Researcher: The target is the prolyl-tRNA synthetase associated domain-containing protein from Companilactobacillus halodurans.

Target sequence: MNPAERVQEKLTELKIPFEMIEHPPVYTAKEADLYIDRPCVKTKSLFLTDNKKRDFYLVFMADEKKLDMKNFAQIVNQRHLKFASEDALWEKLKLKPGFVSVFGLLNNQSKDVQVYFEKDIVGNLPLTFHPNDNTKTIFIGCEGLFKFLTSLGFEYQLFQI

Starting minibinder: SEEEELDKDINLDNINYLLIFYKPLKKYYEESKGEMSPKVRETYESSMQDLIKEMQEYYDAMQ

Predicted complex (target, then binder):
């Protein structure tokens, strides 16, 4: 079963509504926007760690905003944060470069990735994520997304920029 | 200073992270640009330019 089918199967099992489109490979939100044909929140996904690589953070925020790493480090009580490595992305989420997605948490058995959502993306419009496949985009409401996270045993936090 | 040295290491790691997206994006673009419409091509090109600019900003912060 390919990665996108596993995500779709899990959402269906949980009775979470979603829609999916297919498109050519995209690597940033800008290319993905070419193929989005319905109202949604334009988000970006950041995979972060501390300098000692002890804690890992998957952070979702509005695409047009820039994350202040030092400010976010204070929010999570770290001295310093940085982007996680390609090896960590594979180890923690089983995701290739360019594929960062909330759905990678399906592959995080140790539940050692902390999840953060910027408050401005939470509302009535669906969010978009790749189903671990950058040729597909899933549209999912926030209620359904939070159900997905809690069903996998993840807590999540909201934060304000 | 110790803080300044750490900031440089963080900037280098951030450049390396952006390369994780840039390299496959550039490869796909070069292989596929002949089949792209003008609008699609310009969007992929703009996306690469944005990544380069962001990496340059991290690089400049190390100087």
């Amino acid at each position: 079963m390919n990665p996108a089918e596993r995500v779709q199967e899990k959402l269906t099992e949980l009775k979470i509504p979603f829609e999916m489109i297919e498109h050519p490979p995209v690597y940033t939100a800008k290319e993905a926007d070419l193929y989005i044909d319905r109202p949604c929140v334009k988000t970006k996904s950041l995979f972060l760690t501390d300098n000692k690589k002890r804690d890992f953070y998957l952070v979702f925020m509005a695409d047009e905003k820039k994350l202040d790493m030092k400010n976010f480090a204070q929010i999570v009580n770290q001295r310093h944060l940085k982007f996680a490595s390609e090896d960590a992305l594979w180890e923690k989420l089983k995701l290739k470069p360019g594929f960062v997605s909330v759905f990678g948490l399906l592959n995080n058995q140790s539940k050692d990735v902390q999840v953060y959502f910027e408050k401005d993306i939470v509302g009535n419009l669906p969010l978009t994520f790749h189903p671990n496949d950058n040729t597909k985009t899933i549209f999912i409401g926030c209620e359904g997304l939070f159900k997905f996270l809690t069903s996998l045993g993840f807590e999540y936090q909201l934060f304000q920029i | 200073s110790e803080e300044e040295e750490l900031d440089k290491d963080i900037n280098l790691d951030n450049i390396n992270y952006l390369l994780i997206f840039y390299k496959p994006l550039k490869k796909y673009y070069e292989e596929s640009k002949g089949e792209m419409s003008p609008k699609v091509r310009e969007t992929y090109e703009s996306s690469m330019q944005d990544l380069i600019k962001e990496m340059q900003e991290y690089y400049d912060a190390m100087q």

Modeller: Every structure, and the effect of every swap, is inferred from computed predictions rather than measured.

Researcher: The binder's Ser47, in helix 2, hydrogen-bonds to the target's Thr28 and Glu31. Is S47W deleterious to binding?

Modeller: Yes, it is predicted to be severely deleterious. Trp47 rests against Thr28 but makes neither hydrogen bond, and helix 1 loses contacts with the target's Pro25 and Tyr27. The bulky ring probably cannot fit this close polar site without displacing its neighbours.

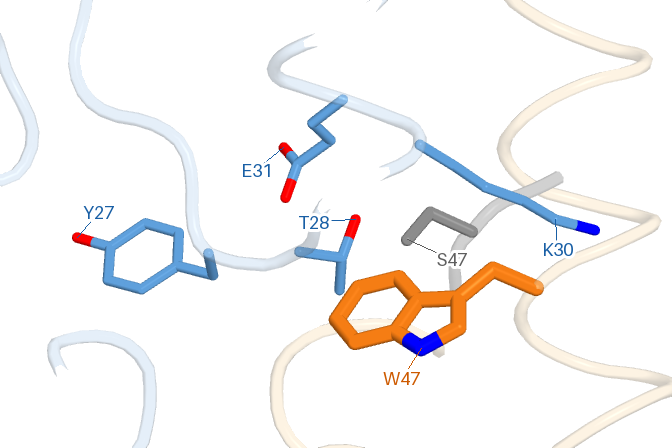
S47W, with the old side chain in gray, the new one in orange, and target residues Tyr27, Thr28, Lys30 and Glu31 in blue. These views use one predicted model apiece and draw its polar contacts as dashes; some don't hold up in repeat predictions, and the text doesn't count them.

Researcher: The binder's Tyr28, in helix 1, lies against the target's Pro25 and Tyr27. My colleague thinks Y28V binds more poorly than the parent, our best design so far. Is that true?

Modeller: The prediction agrees. Val28 only grazes Tyr27, and the binder's Tyr44 loses its hydrogen bond to the Pro25 backbone. Valine seems too short to cover this loop.

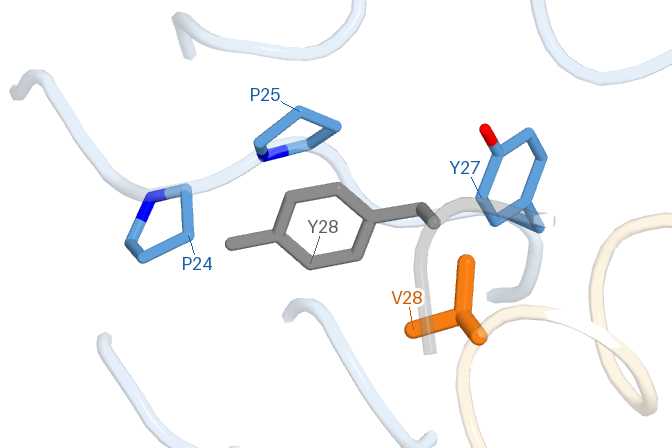
Y28V beside target residues Pro24, Pro25 and Tyr27.

Researcher: Is binding gained or reduced with Y28L, at that same tyrosine?

Modeller: Predicted binding is reduced. Leu28 reaches the target's Pro25 but not Tyr27, and new contacts elsewhere do not compensate. Hydrophobicity alone apparently cannot replace the tyrosine.

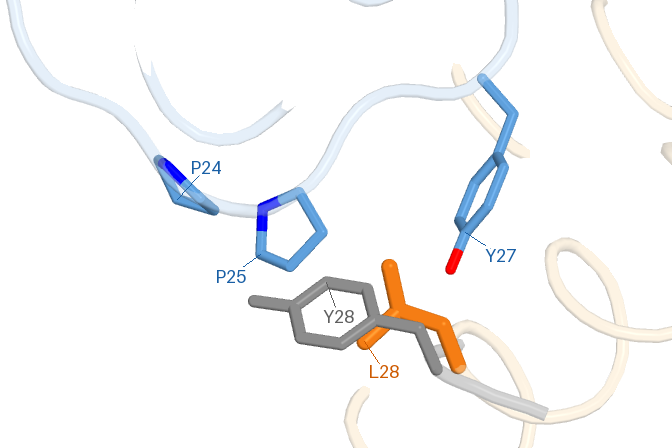
Y28L beside target residues Pro24, Pro25 and Tyr27.

Researcher: In helix 2, the binder's Thr43 touches the target's Lys30, Glu31 and Leu34. Is T43M deleterious?

Modeller: Yes, in the model it is. Met43 keeps Lys30 and Leu34 but loses Glu31. A compact, partly polar side chain may be a better match for this charged face of the target's helix.

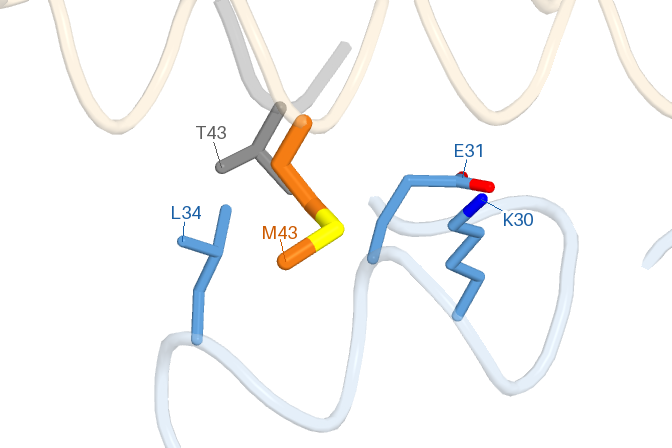
T43M with target residues Lys30, Glu31 and Leu34.

Researcher: The binder's Leu25, in helix 1, sits against the target's Tyr27. My colleague expects L25D to bind more poorly than the parent. What is your opinion?

Modeller: It is predicted to bind more strongly, and this design becomes the parent. Asp25 still touches Tyr27. The binder's Ile20 gains a backbone-to-backbone hydrogen bond with the target's Gly98, and the binder's Leu51 meets the target's Thr28, which loses its hydrogen bond from the binder's Ser47. The new contacts may outweigh the cost of placing a negative charge near the target's Glu31, but the aspartate's own contacts do not explain the gain.

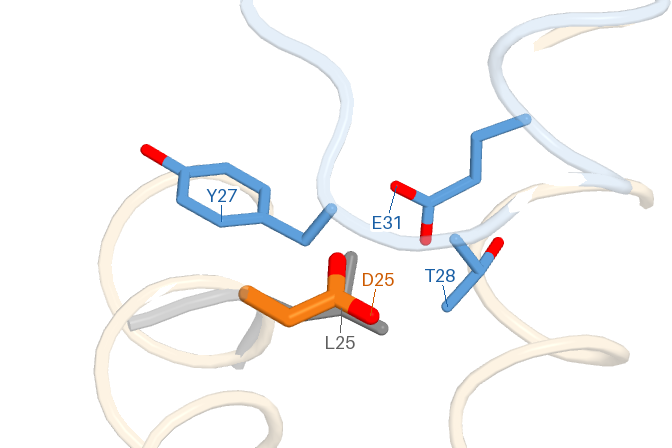
L25D among target residues Tyr27, Thr28 and Glu31.

Researcher: In this parent, the binder's Thr43 touches the target's Lys30 and Leu34. Is binding gained or reduced with T43V?

Modeller: It is predicted to be greatly reduced, and the binder can no longer be placed reliably. Valine has nearly threonine's shape but no hydroxyl, so this result and the methionine one suggest that the polar group matters.

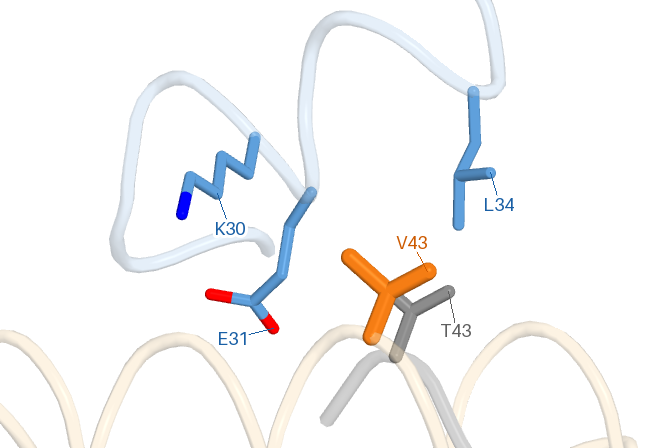
T43V with target residues Lys30, Glu31 and Leu34.

Researcher: The binder's Asn14, in helix 1, contacts the target's Phe83 and hydrogen-bonds to its backbone. Is N14M deleterious?

Modeller: Yes, computed binding falls sharply, leaving no trustworthy arrangement to inspect. Methionine lacks the amide that pairs with the target's backbone, which is a plausible cause.

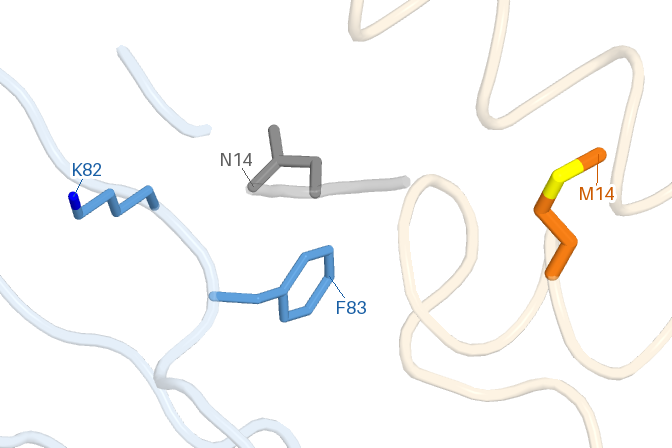
N14M laid onto the earlier design's pose, near target residues Lys82 and Phe83.

Researcher: The binder's Asp50, in helix 2, forms a salt bridge with the target's Lys30. Does D50L bind more poorly than the parent, as my colleague suspects?

Modeller: Yes, according to the prediction. Leu50 hardly reaches Lys30, and the hydrogen bonds from the binder's Ser46 to Lys30 and from its Ile20 to the target's Gly98 disappear, although its Ser47 regains the bond to the target's Thr28. The lysine probably needs its acidic partner.

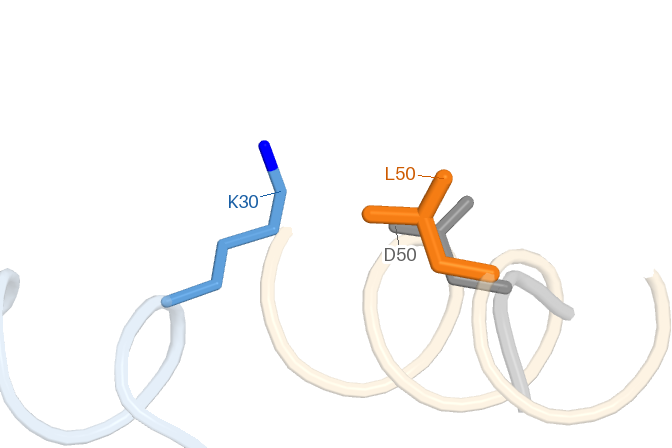
D50L opposite target residue Lys30.

Researcher: The binder's Pro24, in helix 1, leans on the target's Tyr27. Is binding gained or reduced with P24M?

Modeller: Neither; predicted binding is about the same, so the parent keeps proline. Met24 retains Tyr27 and adds the target's Lys96, Pro97 and Phe99. Losses elsewhere, including the backbone hydrogen bond to the target's Gly98, may cancel the extra packing.

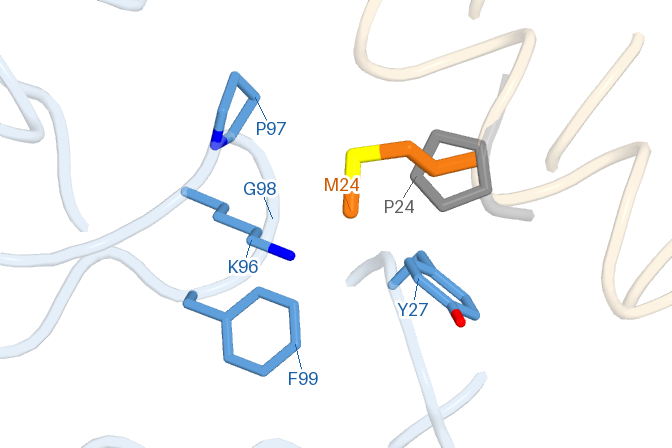
P24M among target residues Tyr27, Lys96, Pro97, Gly98 and Phe99.

Researcher: The binder's Lys39, in helix 2, lies along the target's Leu34. Is K39L deleterious?

Modeller: Yes, the model finds it highly deleterious and settles on no dependable pose. Leucine might seem a natural partner for Leu34, and the lysine's contact does not explain so large a loss.

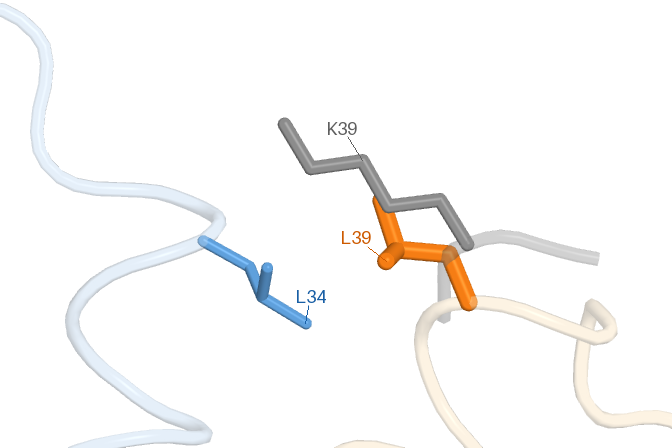
K39L next to target residue Leu34.

Researcher: The binder's Ser46, in helix 2, hydrogen-bonds to the target's Lys30. My colleague thinks S46G binds more poorly than the parent. Do you agree?

Modeller: Yes, it is expected to bind far more poorly, and its placement is uncertain. Glycine removes the hydroxyl and tends to loosen helices, and either effect could contribute.

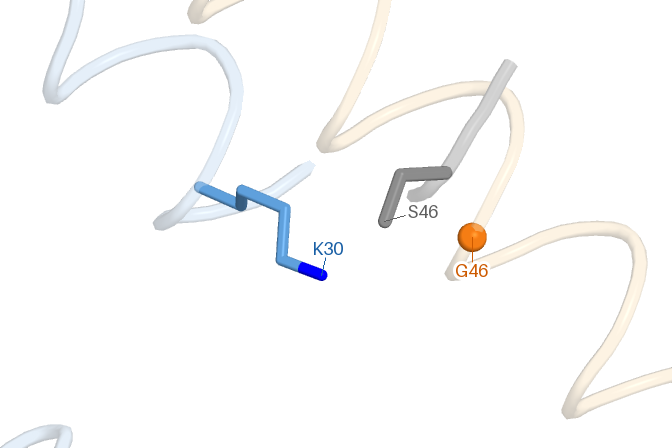
S46G laid onto the earlier design's pose, near target residue Lys30.

Researcher: Is binding gained or reduced with S46D, at the same serine facing the target's Lys30?

Modeller: It is greatly reduced in the prediction, with no convincing complex. Aspartate could in principle pair with lysine, but it may crowd negative charge beside the binder's Asp50. Together with glycine, it suggests a need for a small, neutral hydrogen-bonding group.

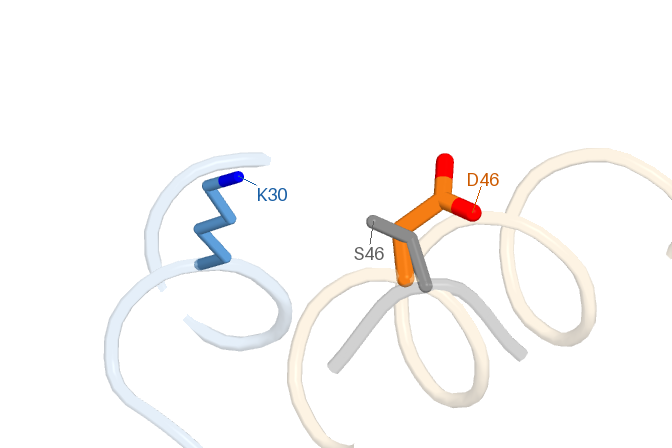
S46D opposite target residue Lys30.

Researcher: Returning to the binder's Tyr28, against the target's Pro25 and Tyr27, is Y28R deleterious?

Modeller: Yes, a large loss of binding is predicted, and the pose is too uncertain to give contacts. A flexible, charged side chain is probably a poor substitute for tyrosine against those rings.

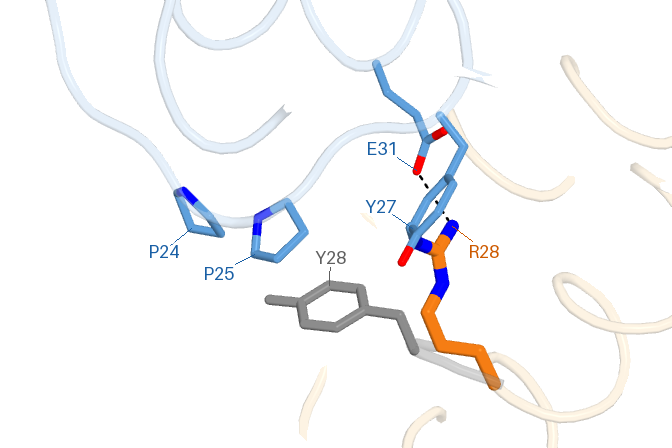
Y28R with target residues Pro24, Pro25, Tyr27 and Glu31.

Researcher: The binder's Glu57, in helix 2, only brushes the target's Lys66 in this parent. Is it true, as my colleague believes, that E57M binds more poorly?

Modeller: No, modelled binding is comparable, and glutamate stays. Met57 settles against Lys66, while helix 1 adds contacts with the target's Leu46, Leu89 and Gly98, without a clear benefit. This position seems tolerant, perhaps because the glutamate contributes little in this pose.

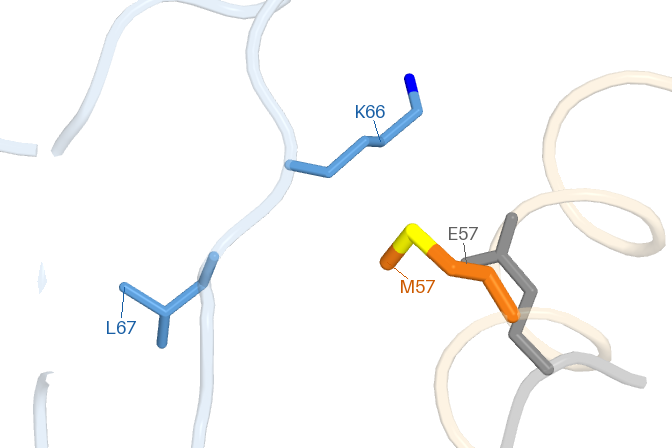
E57M near target residues Lys66 and Leu67, with the old binder laid onto the new pose.

Researcher: The binder's Asp13, in helix 1, touches the target's Lys82 and forms a salt bridge with it. Is binding gained or reduced with D13Q?

Modeller: A gain is predicted, making this design the parent. Gln13 gives up the salt bridge but touches both Lys82 and the target's Phe83, hydrogen-bonding to the latter's backbone. The pose shifts: the binder's Glu3 and Asp7 form salt bridges with the target's Lys70, which the binder's Leu6 also meets. The binder's Ile20 loses its contact with the target's Glu86 and its bond to Gly98. The benefit probably comes from the new backbone bond and this repositioning together.

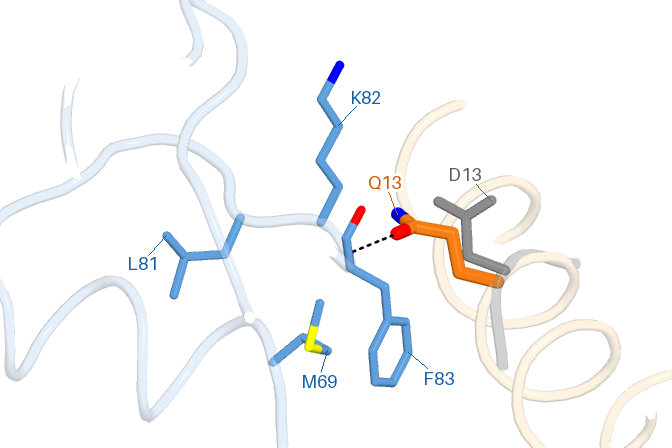
D13Q among target residues Met69, Leu81, Lys82 and Phe83, with the old binder laid onto the new pose.

Researcher: The binder's Tyr28 still covers the target's Pro25 and Tyr27. Is Y28F deleterious?

Modeller: Yes, predicted binding weakens, even though Phe28 touches both residues. That points to a role for tyrosine's hydroxyl, though the contacts do not reveal what it is.

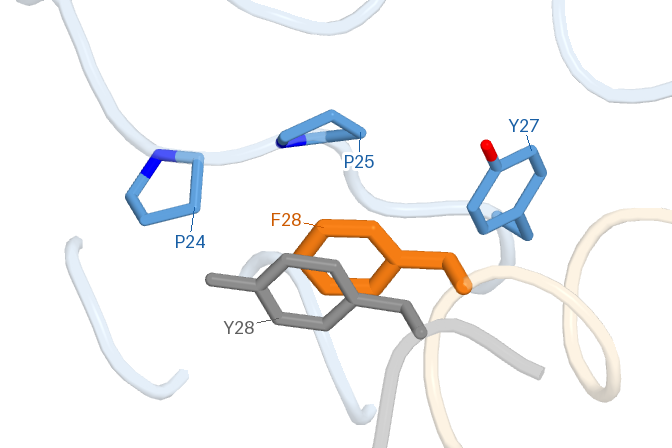
Y28F beside target residues Pro24, Pro25 and Tyr27.

Researcher: Which design comes out best overall?

Modeller: The one carrying L25D and D13Q. Its predicted binding is far better than the starting design's, and its interface is modelled with confidence.

Final sequence: SEEEELDKDINLQNINYLLIFYKPDKKYYEESKGEMSPKVRETYESSMQDLIKEMQEYYDAMQ

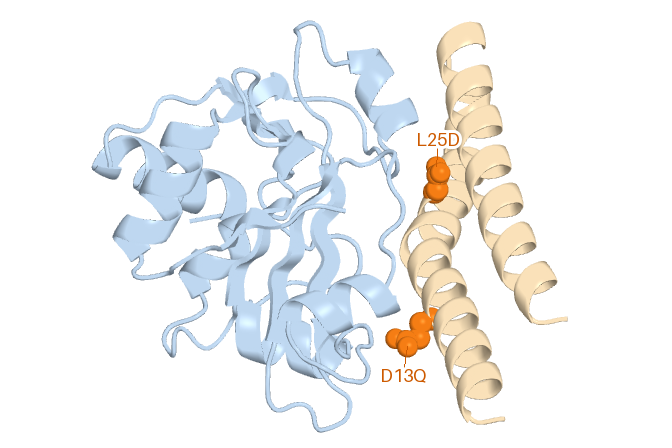
The whole final complex, with the target in pale blue, the binder in pale orange, and the side chains changed by D13Q and L25D as orange spheres.

Researcher: What does this target want from a binder?

Modeller: On the binder's helix 1, the predictions favor glutamine at 13 to meet the target's Phe83 backbone, aspartate over leucine at 25, and tyrosine at 28 against the target's Pro25 and Tyr27. Acidic residues at 3 and 7 pair with the target's Lys70, while the binder's Ile10, Tyr17, Ile20 and Phe21 supply packing, though no swap tests these positions.

On helix 2, they favor small polar side chains, Thr43, Ser46 and Ser47, around the target's Thr28, Lys30 and Glu31, with the binder's Asp50 balancing Lys30. The binder's Lys39 is best kept beside the target's Leu34, which the untested binder residues Val40 and Tyr44 also touch.

They disfavor bulk at binder position 47, glycine or aspartate at 46, the hydrophobic swaps tried at 14, 39, 43 and 50, and every replacement tried at 28. Methionine is tolerated at 24 and 57, but its added contacts bring no clear predicted gain.